Mutating an antibody Fv against a YheU family protein

The target is a YheU family protein from Pseudobdellovibrionaceae: MNEEVKPPVEIPQEDLSADAIEGIIEAFILREGTDYGSVEVSLSAKKEQIRKQLARKDIKIVFDFASESVTLMTKAEWQKLQRLSQT

The starting antibody Fv is: VH: EVQLVESGGGLVQPGGSLRLSCVASGLNINDHRTSWVRQAPGKGLEWVSAILGIVDYTYYSDSVKGRFTISRDSSMNTLYLQMDSLRVEDTAVYFCARGQNIFSPGANFRSYGLDYWGQGTLVTVSS VL: QSVVTQPPSVSAAPGQKVTISCSGGSFDFDKDSVSWYQQLPGTAPKLLIYDNNKRPSGIPDRFSGSKSGTSATLDITGLQTGDEADYYCGTYDSSRQRGVFGGGTKLTVL

Predicted structure:
């Protein structure tokens, strides 16, 4: 048995390129949205809001081994997840 | 342009060790799943190991697990393969290869296209 | 045991079509993606197809891929003498967390 599920890890945004951060933001919005082609202005506004949240440290960039993906979560969500993974 | 350049191959005795390097340019290895793939003379491709960029999570084939260690150095933009307890069957050309950008939209772990390859470095394990 | 099988060789004349199959092993699971690689003699492999049927930029549409059930195929139409190479399928077996390649297929253009 060589499978092992690791707890999620935070990726420090300071260690990422601007292009990587943009890709993460776009991936996150695509997973949430439905009308991308008809509402381009609101997509730009969503991206800018997420950039501001990252700059304020209100959200964290997290890699989740269970889903094998990079996502964004609030500071509170991350802290809750850390407490659960340490039990 | 994207380039991957392997080095560190050579002749070594069974039981010996080598460290391979793969210097990347035109890409940030922290952003990609990167892999080592080997090809024994006259044989097909065999996947050896991978690392998930900045996440620093590593994967190994059963044939090398416990003997080989993949790692990265972000400051040098370099991927390494430390090969210990080498055997004759480890004789091969070793390629490094770039996989998906783990941060791109639609990225998922199940997508496994190695889109850039180095030219390879030869490792010969012989008495 | 994950075994991925390809025919050892295929051949056809210039201008014709060949199909190379890839079956078994790790992509018996419907969720795993298949990629295809061309390796010209003395060179590193080159990606032709990823995610079962997608072409990277610069790969002509005479190369196409598909996956159904436990097998995948690479179709090459309008064969050219420069297509003579070894072709590999590859996948990442997510359940075993490892990469797998098929044994390779030598394409001869007669």
């Amino acid at each position: 048995m060589n499978e092992e599920v690791k707890p999620p890890v935070e990726i420090p945004q300071e260690d990422l390129s601007a292009d990587a951060i943009e890709g993460i933001i776009e991936a996150f919005i695509l997973r949430e949205g439905t009308d991308y082609g008809s509402v381009e202005v609101s997509l730009s506004a969503k991206k800018e809001q997420i950039r501001k949240q990252l700059a304020r440290k209100d959200i964290k960039i997290v890699f989740d081994f269970a889903s094998e993906s990079v996502t964004l979560m609030t500071k509170a969500e991350w802290q809750k997840l850390q407490r659960l993974s340490q039990t | 342009e994207v380039q991957l350049v392997e080095s560190g191959g050579g002749l070594v005795q069974p039981g010996g060790s080598l460290r391979l390097s793969c210097v990347a340019s035109g890409l940030n290895i922290n952003d990609h799943r990167t892999s080592w793939v080997r090809q024994a003379p006259g044989k097909g491709l065999e996947w050896v190991s991978a690392i998930l960029g900045i996440v620093d999570y590593t994967y190994y084939s059963d044939s090398v697990k416990g003997r080989f260690t993949i790692s990265r150095d972000s400051s040098m933009n370099t991927l390494y393969l430390q090969m210990d307890s080498l055997r004759v069957e480890d004789t091969a050309v070793y390629f490094c290869a770039r996989g998906q950008n783990i941060f791109s939209p639609g990225a998922n772990f199940r997508s496994y296209g190695l889109d850039y390859w180095g030219q390879g470095t030869l490792v010969t394990v012989s008495s | 045991q994950s075994v991925v099988t390809q025919p050892p060789s295929v051949s056809a004349a210039p201008g014709q079509k060949v199909t190379i199959s890839c079956s078994g092993g790790s992509f018996d699971f419907d969720k795993d993606s298949v990629s295809w690689y061309q390796q010209l003699p003395g060179t590193a492999p080159k990606l032709l197809i990823y995610d079962n049927n997608k072409r990277p930029s610069g790969i002509p549409d005479r190369f196409s891929g598909s996956k159904s059930g436990t097998s995948a195929t690479l179709d090459i139409t309008g064969l050219q003498t420069g297509d003579e190479a070894d072709y590999y399928c590859g996948t990442y077996d997510s359940s075993r967390q490892r990469g797998v390649f098929g044994g390779g297929t030598k394409l001869t253009v007669l």

All structures and binding effects here are model predictions, so experiments might show something different.

The first mutant is H:L52I/L:Q97R (H: and L: mark the heavy and light chains, each numbered sequentially, and target residues have no prefix). Placed in the starting design, it shifts predicted binding very favorably. The starting Fv has no reliable placement on the target. Now H:I52 in CDR-H2 rests against F63, while L:R97 in CDR-L3 forms a salt bridge with E68 and hydrogen bonds to the backbone of F65 and A66. Arginine's reach and charge plausibly suit this acidic spot, though either mutation could drive the gain. Both are carried forward.

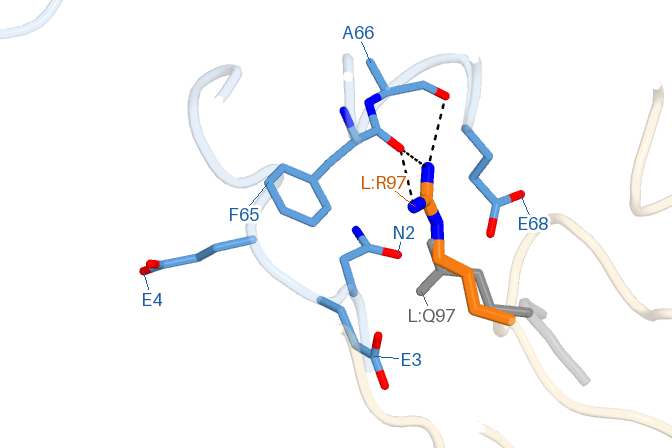
L:Q97R is shown with the old side chain gray, the new one orange, and target residues including F65, A66 and E68 blue. Each close-up shows one of several predicted models, with close polar atoms joined by dashes; the text counts only contacts that most of the models share.

Next, H:I52A/H:P105R is examined, and predicted binding is greatly diminished. Beforehand, H:I52 meets F63 and H:P105 in CDR-H3 lies against E26 and A27. Afterward, the Fv cannot be placed with confidence. Alanine may be too short to reach F63, or losing proline may loosen the loop. Neither mutation is kept.

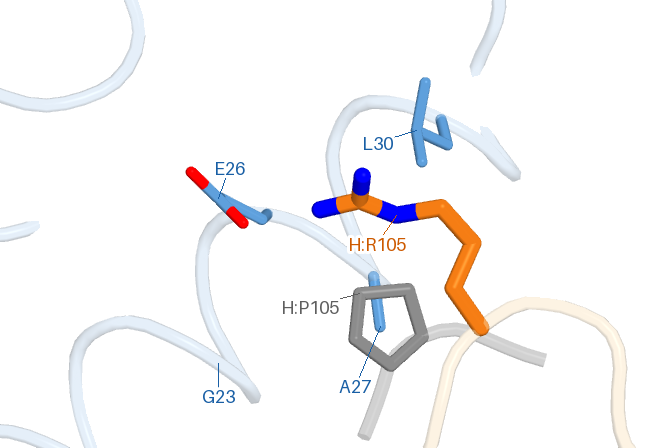
H:P105R is laid onto the earlier design's pose, beside target G23, E26, A27 and L30.

Modeling suggests that with L:Y92R/L:R97Q the binder loses affinity. In CDR-L3, L:R92 replaces the tyrosine's hydrogen bond and packing against E68 with a salt bridge, while L:Q97 only grazes E68 and gives up the backbone of F65 and A66. A positive charge near E68 is apparently not enough, and the pair is discarded.

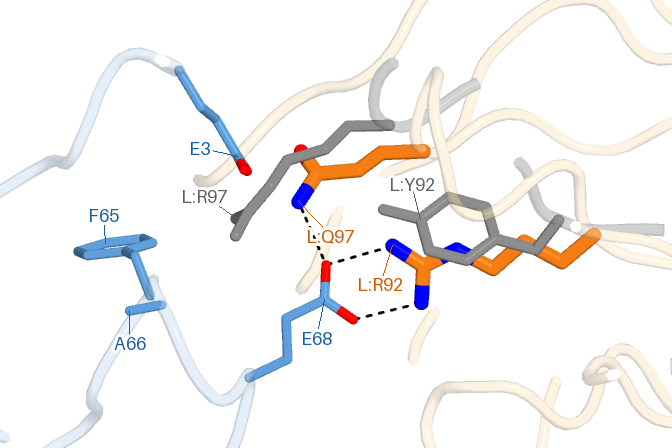
L:Y92R/L:R97Q is shown with target E3, F65, A66 and E68.

H:H32Y/H:G53P, placed in the best design so far, shifts predicted binding favorably. Neither position, in CDR-H1 and CDR-H2 respectively, touches the target consistently before or after, so direct contacts do not explain the gain. Proline may stiffen its loop, or tyrosine may improve packing within the antibody. Both mutations are carried forward.

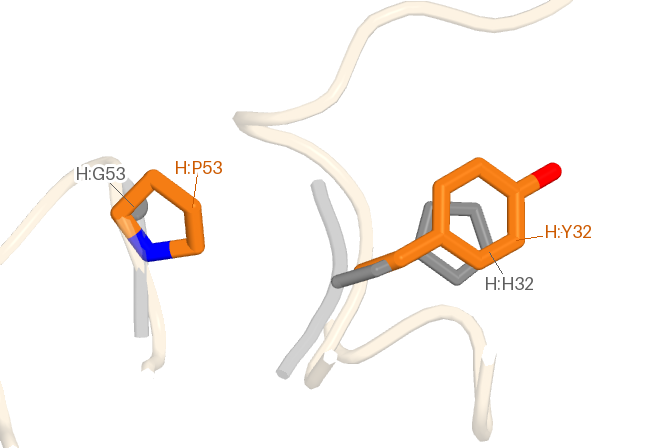
H:H32Y/H:G53P is shown, with no target residue near enough to draw.

Here H:F103G is examined, and computed binding is enhanced. The CDR-H3 phenylalanine sits against L16, A20, I24 and V70, whereas glycine only brushes A20, G23 and I24. The Fv repositions, and CDR-H1 gains hydrogen bonds to the target backbone, from H:N28 and H:N30 to D15 and from H:D31 to S17. Meanwhile, H:P105 stops packing against A27, and H:F109 against E68. Although the ring makes hydrophobic contacts, its bulk seems to keep the Fv from a better overall fit. H:G103 joins the best design so far.

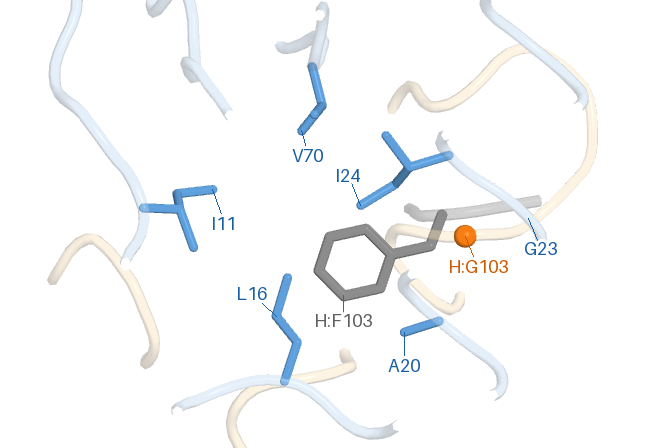
H:F103G is shown with target L16, A20, G23, I24 and V70.

Upon H:D31N/H:I54H, the binder is predicted to lose much of its affinity. H:D31 hydrogen bonds to S17 and touches A20, but asparagine merely skims D15, L16 and S17. In CDR-H2, histidine keeps the isoleucine's contacts with I11 and D15 but not L16. The CDR-H1 bonds to D15 and the salt bridge from H:R33 to E68 also disappear. Asparagine is close to aspartate in shape, so charge may matter, though histidine could equally be responsible. The pair is dropped.

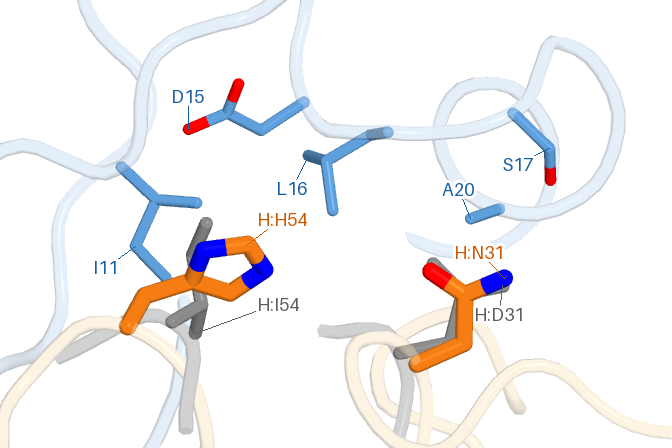
H:D31N/H:I54H is shown with target I11, D15, L16, S17 and A20.

Introducing H:D31T/H:A107T shifts modeled binding very unfavorably. H:T31 touches L16 instead of bonding to S17. In CDR-H3, the main-chain hydrogen bond between H:A107 and V70 is lost, as is the neighboring bond from H:G106 to R31. Threonine branches close to the backbone and may disturb this pairing, since a side chain can affect bonds it does not itself make. Neither mutation is retained.

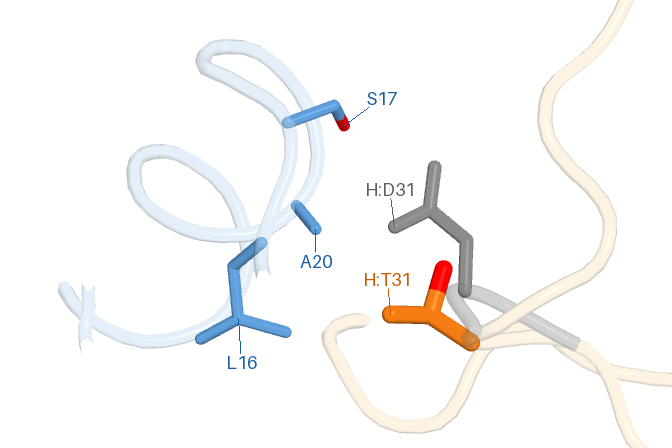
H:D31T is shown with target L16, S17 and A20.

The next mutant is L:S95E/L:R97S, which diminishes predicted binding. L:S95 has no lasting target contact, and neither does its replacement. L:S97 appears too short to reach the backbone of F65 and A66, and hardly meets E68. H:R110 picks up a bond to the A66 backbone, apparently without making up the difference. The pair also makes CDR-L3 more negative near an acidic residue, which may add to the cost. It is set aside.

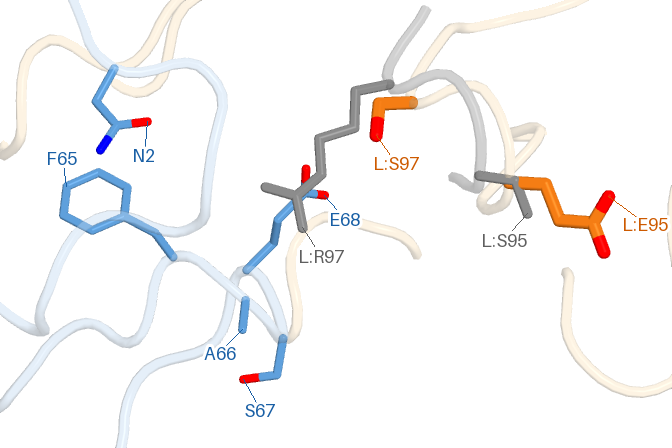
L:S95E/L:R97S is shown with target F65, A66, S67 and E68.

Modeling suggests a large loss of affinity upon H:G103T/L:R97N. Threonine packs against A20 and I24, while asparagine gives up the arginine's hold on F65 and A66. Backbone bonds to S17, R31 and V70 vanish too. As with phenylalanine, more contact at H:103 may come at the expense of the wider fit, although L:R97N could account for the loss as well. The best design so far is unchanged.

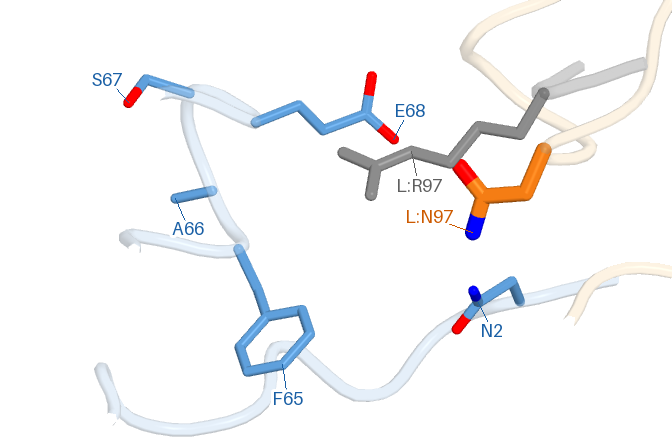
L:R97N is shown with target N2, F65, A66, S67 and E68.

H:D31Y/H:I54R, added to the best design so far, moves predicted binding sharply downward. Both new residues engage D15, tyrosine through a hydrogen bond to its backbone and arginine through a salt bridge. In exchange, they abandon the bonds to S17 and the packing against I11 and L16, and H:R33 loses E68. New polar contacts seem a poor trade for the original fit, and the pair is rejected.

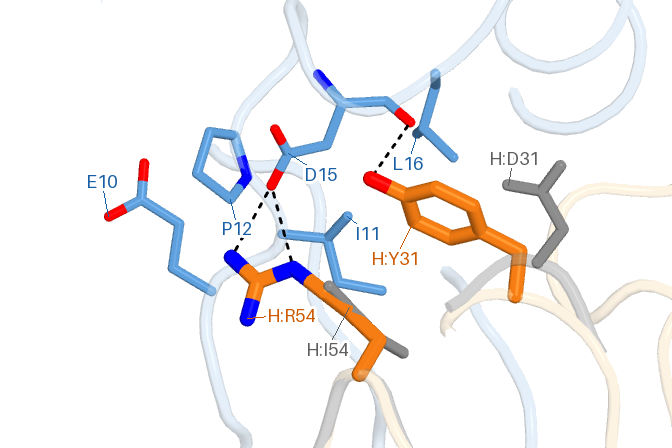
H:D31Y/H:I54R is shown near target I11, D15 and L16, with the old binder laid onto the new pose.

Here H:I102Y is examined, and modeled binding is diminished. The CDR-H3 isoleucine lies against I24 and V70. Tyrosine keeps these partners and adds L16, but the bonds from H:N28 to D15 and H:G106 to R31 are lost. This hydrophobic patch probably accommodates a moderate aliphatic side chain more easily than a large ring. Isoleucine stays.

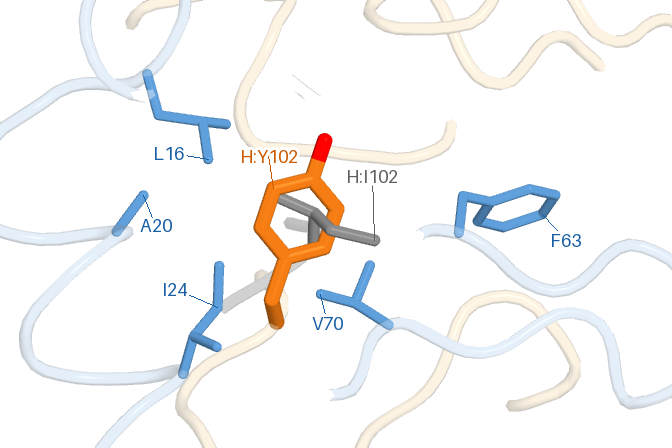
H:I102Y is shown with target L16, A20, I24, F63 and V70.

With H:N28G, the binder is predicted to retain about the same affinity. Glycine removes this CDR-H1 residue's hydrogen bond to the D15 backbone and offers no stable contact in return. That bond therefore seems dispensable, and its loss alone is unlikely to explain the setbacks in other mutants. With no clear gain, the mutation is not adopted.

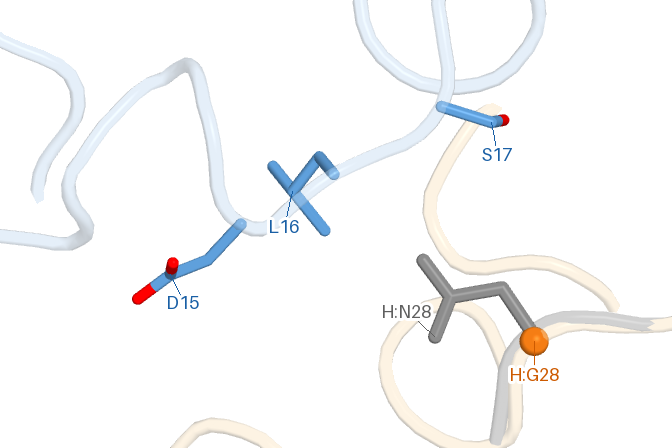
H:N28G is shown with target D15, L16 and S17.

Placing H:I102D/L:R97Y in the best design so far shifts computed binding unfavorably. Aspartate loses contact with I24 and V70, as might be expected of a charge facing a nonpolar surface. Tyrosine partly stands in for arginine, bonding to the F65 backbone and lying against F65 and E68, but misses A66. The Fv moves, and CDR-H1 loses its backbone bonds to D15 and S17. Neither mutation is kept.

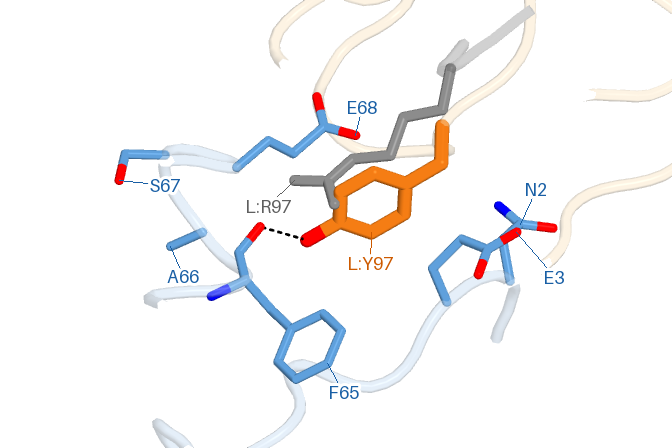
L:R97Y is shown with target F65, A66, S67 and E68.

H:F109Y is examined next, and it weakens predicted binding. The CDR-H3 phenylalanine rests against F63 and pairs its backbone with that of E68. Tyrosine holds no consistent contact, and the bond from H:G106 to R31 goes too. The only addition is a hydroxyl, which suggests that the site lacks either room or a polar partner for it. Phenylalanine is retained.

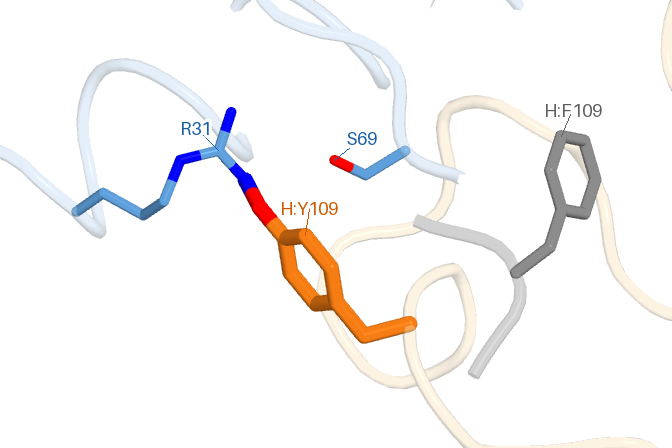
H:F109Y is shown near target R31 and S69, with the old binder laid onto the new pose.

Modeling indicates that the binder loses affinity upon H:G103F/H:A107S. The restored phenylalanine again meets L16, A20, I24 and V70, the Fv shifts, and CDR-H1 releases the backbone of D15 and S17. This mirrors H:F103G and supports the idea that bulk here displaces other contacts. H:S107 also lacks the alanine's backbone bond with V70, which may contribute. The pair is discarded.

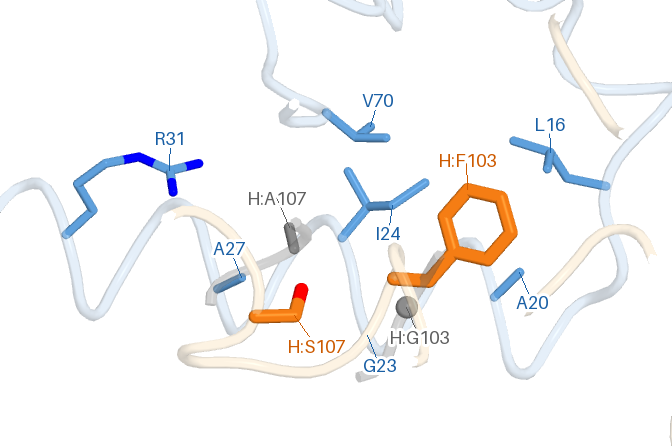
H:G103F/H:A107S is shown with target L16, A20, I24, R31 and V70.

H:D31I/H:F109L shifts expected binding very unfavorably. Isoleucine has no polar side chain to offer S17 and leans on L16 instead. Leucine still reaches F63 and touches E68, but the backbone pairing with E68 is gone, as are bonds elsewhere to D15 and R31. Every replacement of H:D31 accompanies a large predicted loss, though always beside a second mutation. This pair is also dropped.

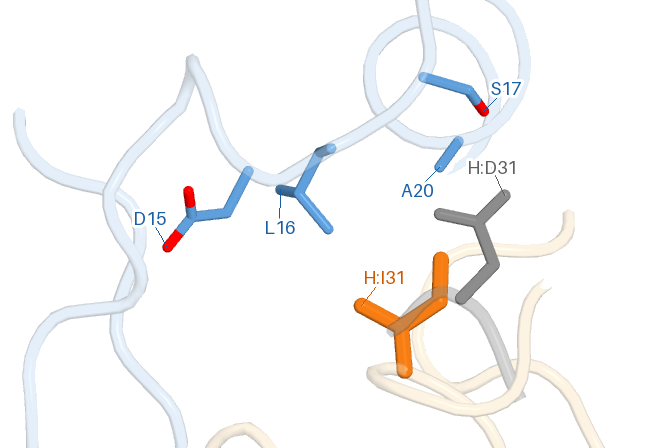
H:D31I is shown with target D15, L16, S17 and A20.

Here the mutant is H:Y59K/H:R110N, and predicted binding is reduced. H:Y59 in CDR-H2 hydrogen bonds to E68, whereas lysine scarcely touches it despite the complementary charge. H:110 in CDR-H3 is marginal both before and after. H:Y57 gains a bond to E68, but H:R33 loses its salt bridge there. Geometry around E68 again seems to count for more than charge alone, and neither mutation is adopted.

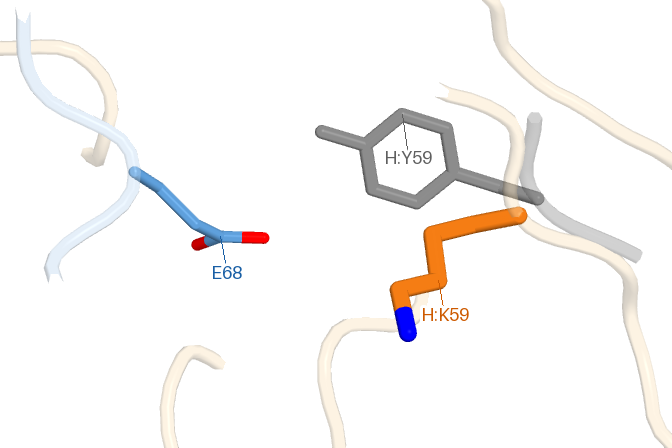
H:Y59K is shown with target E68.

Upon H:I52M/L:Y92G, modeling suggests a steep loss of affinity. Methionine still contacts F63, but glycine removes the tyrosine's hydrogen bond and packing against E68, and CDR-H1 loses its backbone bonds to D15 and S17. The missing ring is a plausible cause, though flexible methionine may also support CDR-H2 less well than isoleucine. The pair is not kept.

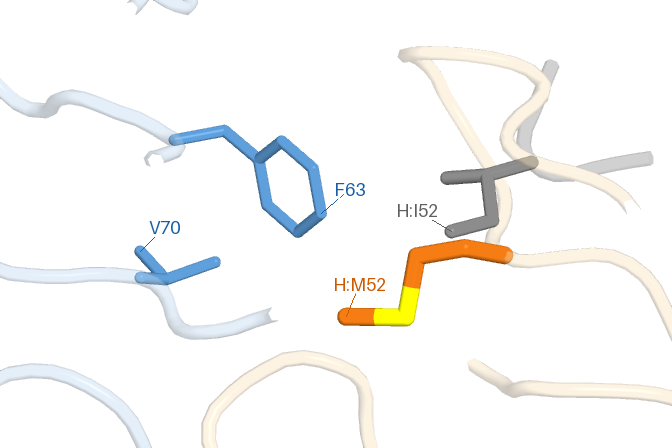
H:I52M is shown with target F63 and V70.

The best design overall carries H:H32Y/H:L52I/H:G53P/H:F103G/L:Q97R. It is predicted to bind far better than the start, with moderate confidence in the modeled interface. Its sequence is: VH: EVQLVESGGGLVQPGGSLRLSCVASGLNINDYRTSWVRQAPGKGLEWVSAIIPIVDYTYYSDSVKGRFTISRDSSMNTLYLQMDSLRVEDTAVYFCARGQNIGSPGANFRSYGLDYWGQGTLVTVSS VL: QSVVTQPPSVSAAPGQKVTISCSGGSFDFDKDSVSWYQQLPGTAPKLLIYDNNKRPSGIPDRFSGSKSGTSATLDITGLQTGDEADYYCGTYDSSRRRGVFGGGTKLTVL

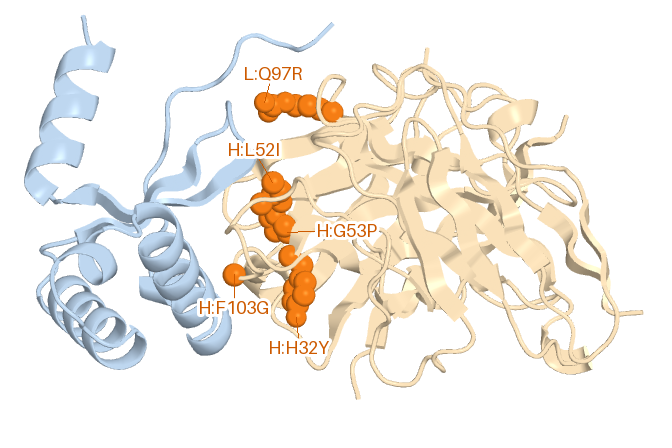
The final complex is shown with the target pale blue, the binder pale orange, and side chains that differ from the start as orange spheres.

Against this target, the predictions favor nonpolar side chains of fitting size on the hydrophobic surface: H:I52 and H:F109 on F63, H:I54 on I11 and L16, and H:I102 on I24 and V70. H:V55 and H:Y57 also cover F65, though neither is mutated here. The predictions further favor glycine at H:103, which appears to let H:N30 and H:D31 reach D15 and S17, and alanine at H:107, where CDR-H3 pairs with the backbone of V70. H:Y32 and H:P53 are favored as a pair, without steady target contact.

Around E68, the preferred arrangement combines the charge of H:R33, hydrogen bonds from H:Y59 and L:Y92, and the long arginine at L:97 reaching the backbone of F65 and A66. Single mutations argue most directly against bulk at H:103 and tyrosine at H:102 or H:109. Paired mutations suggest keeping aspartate at H:31 and avoiding polar or charged residues at H:54 and H:102, or shorter ones at L:97. Above all, the predictions disfavor gaining a local contact at the cost of the wider fit.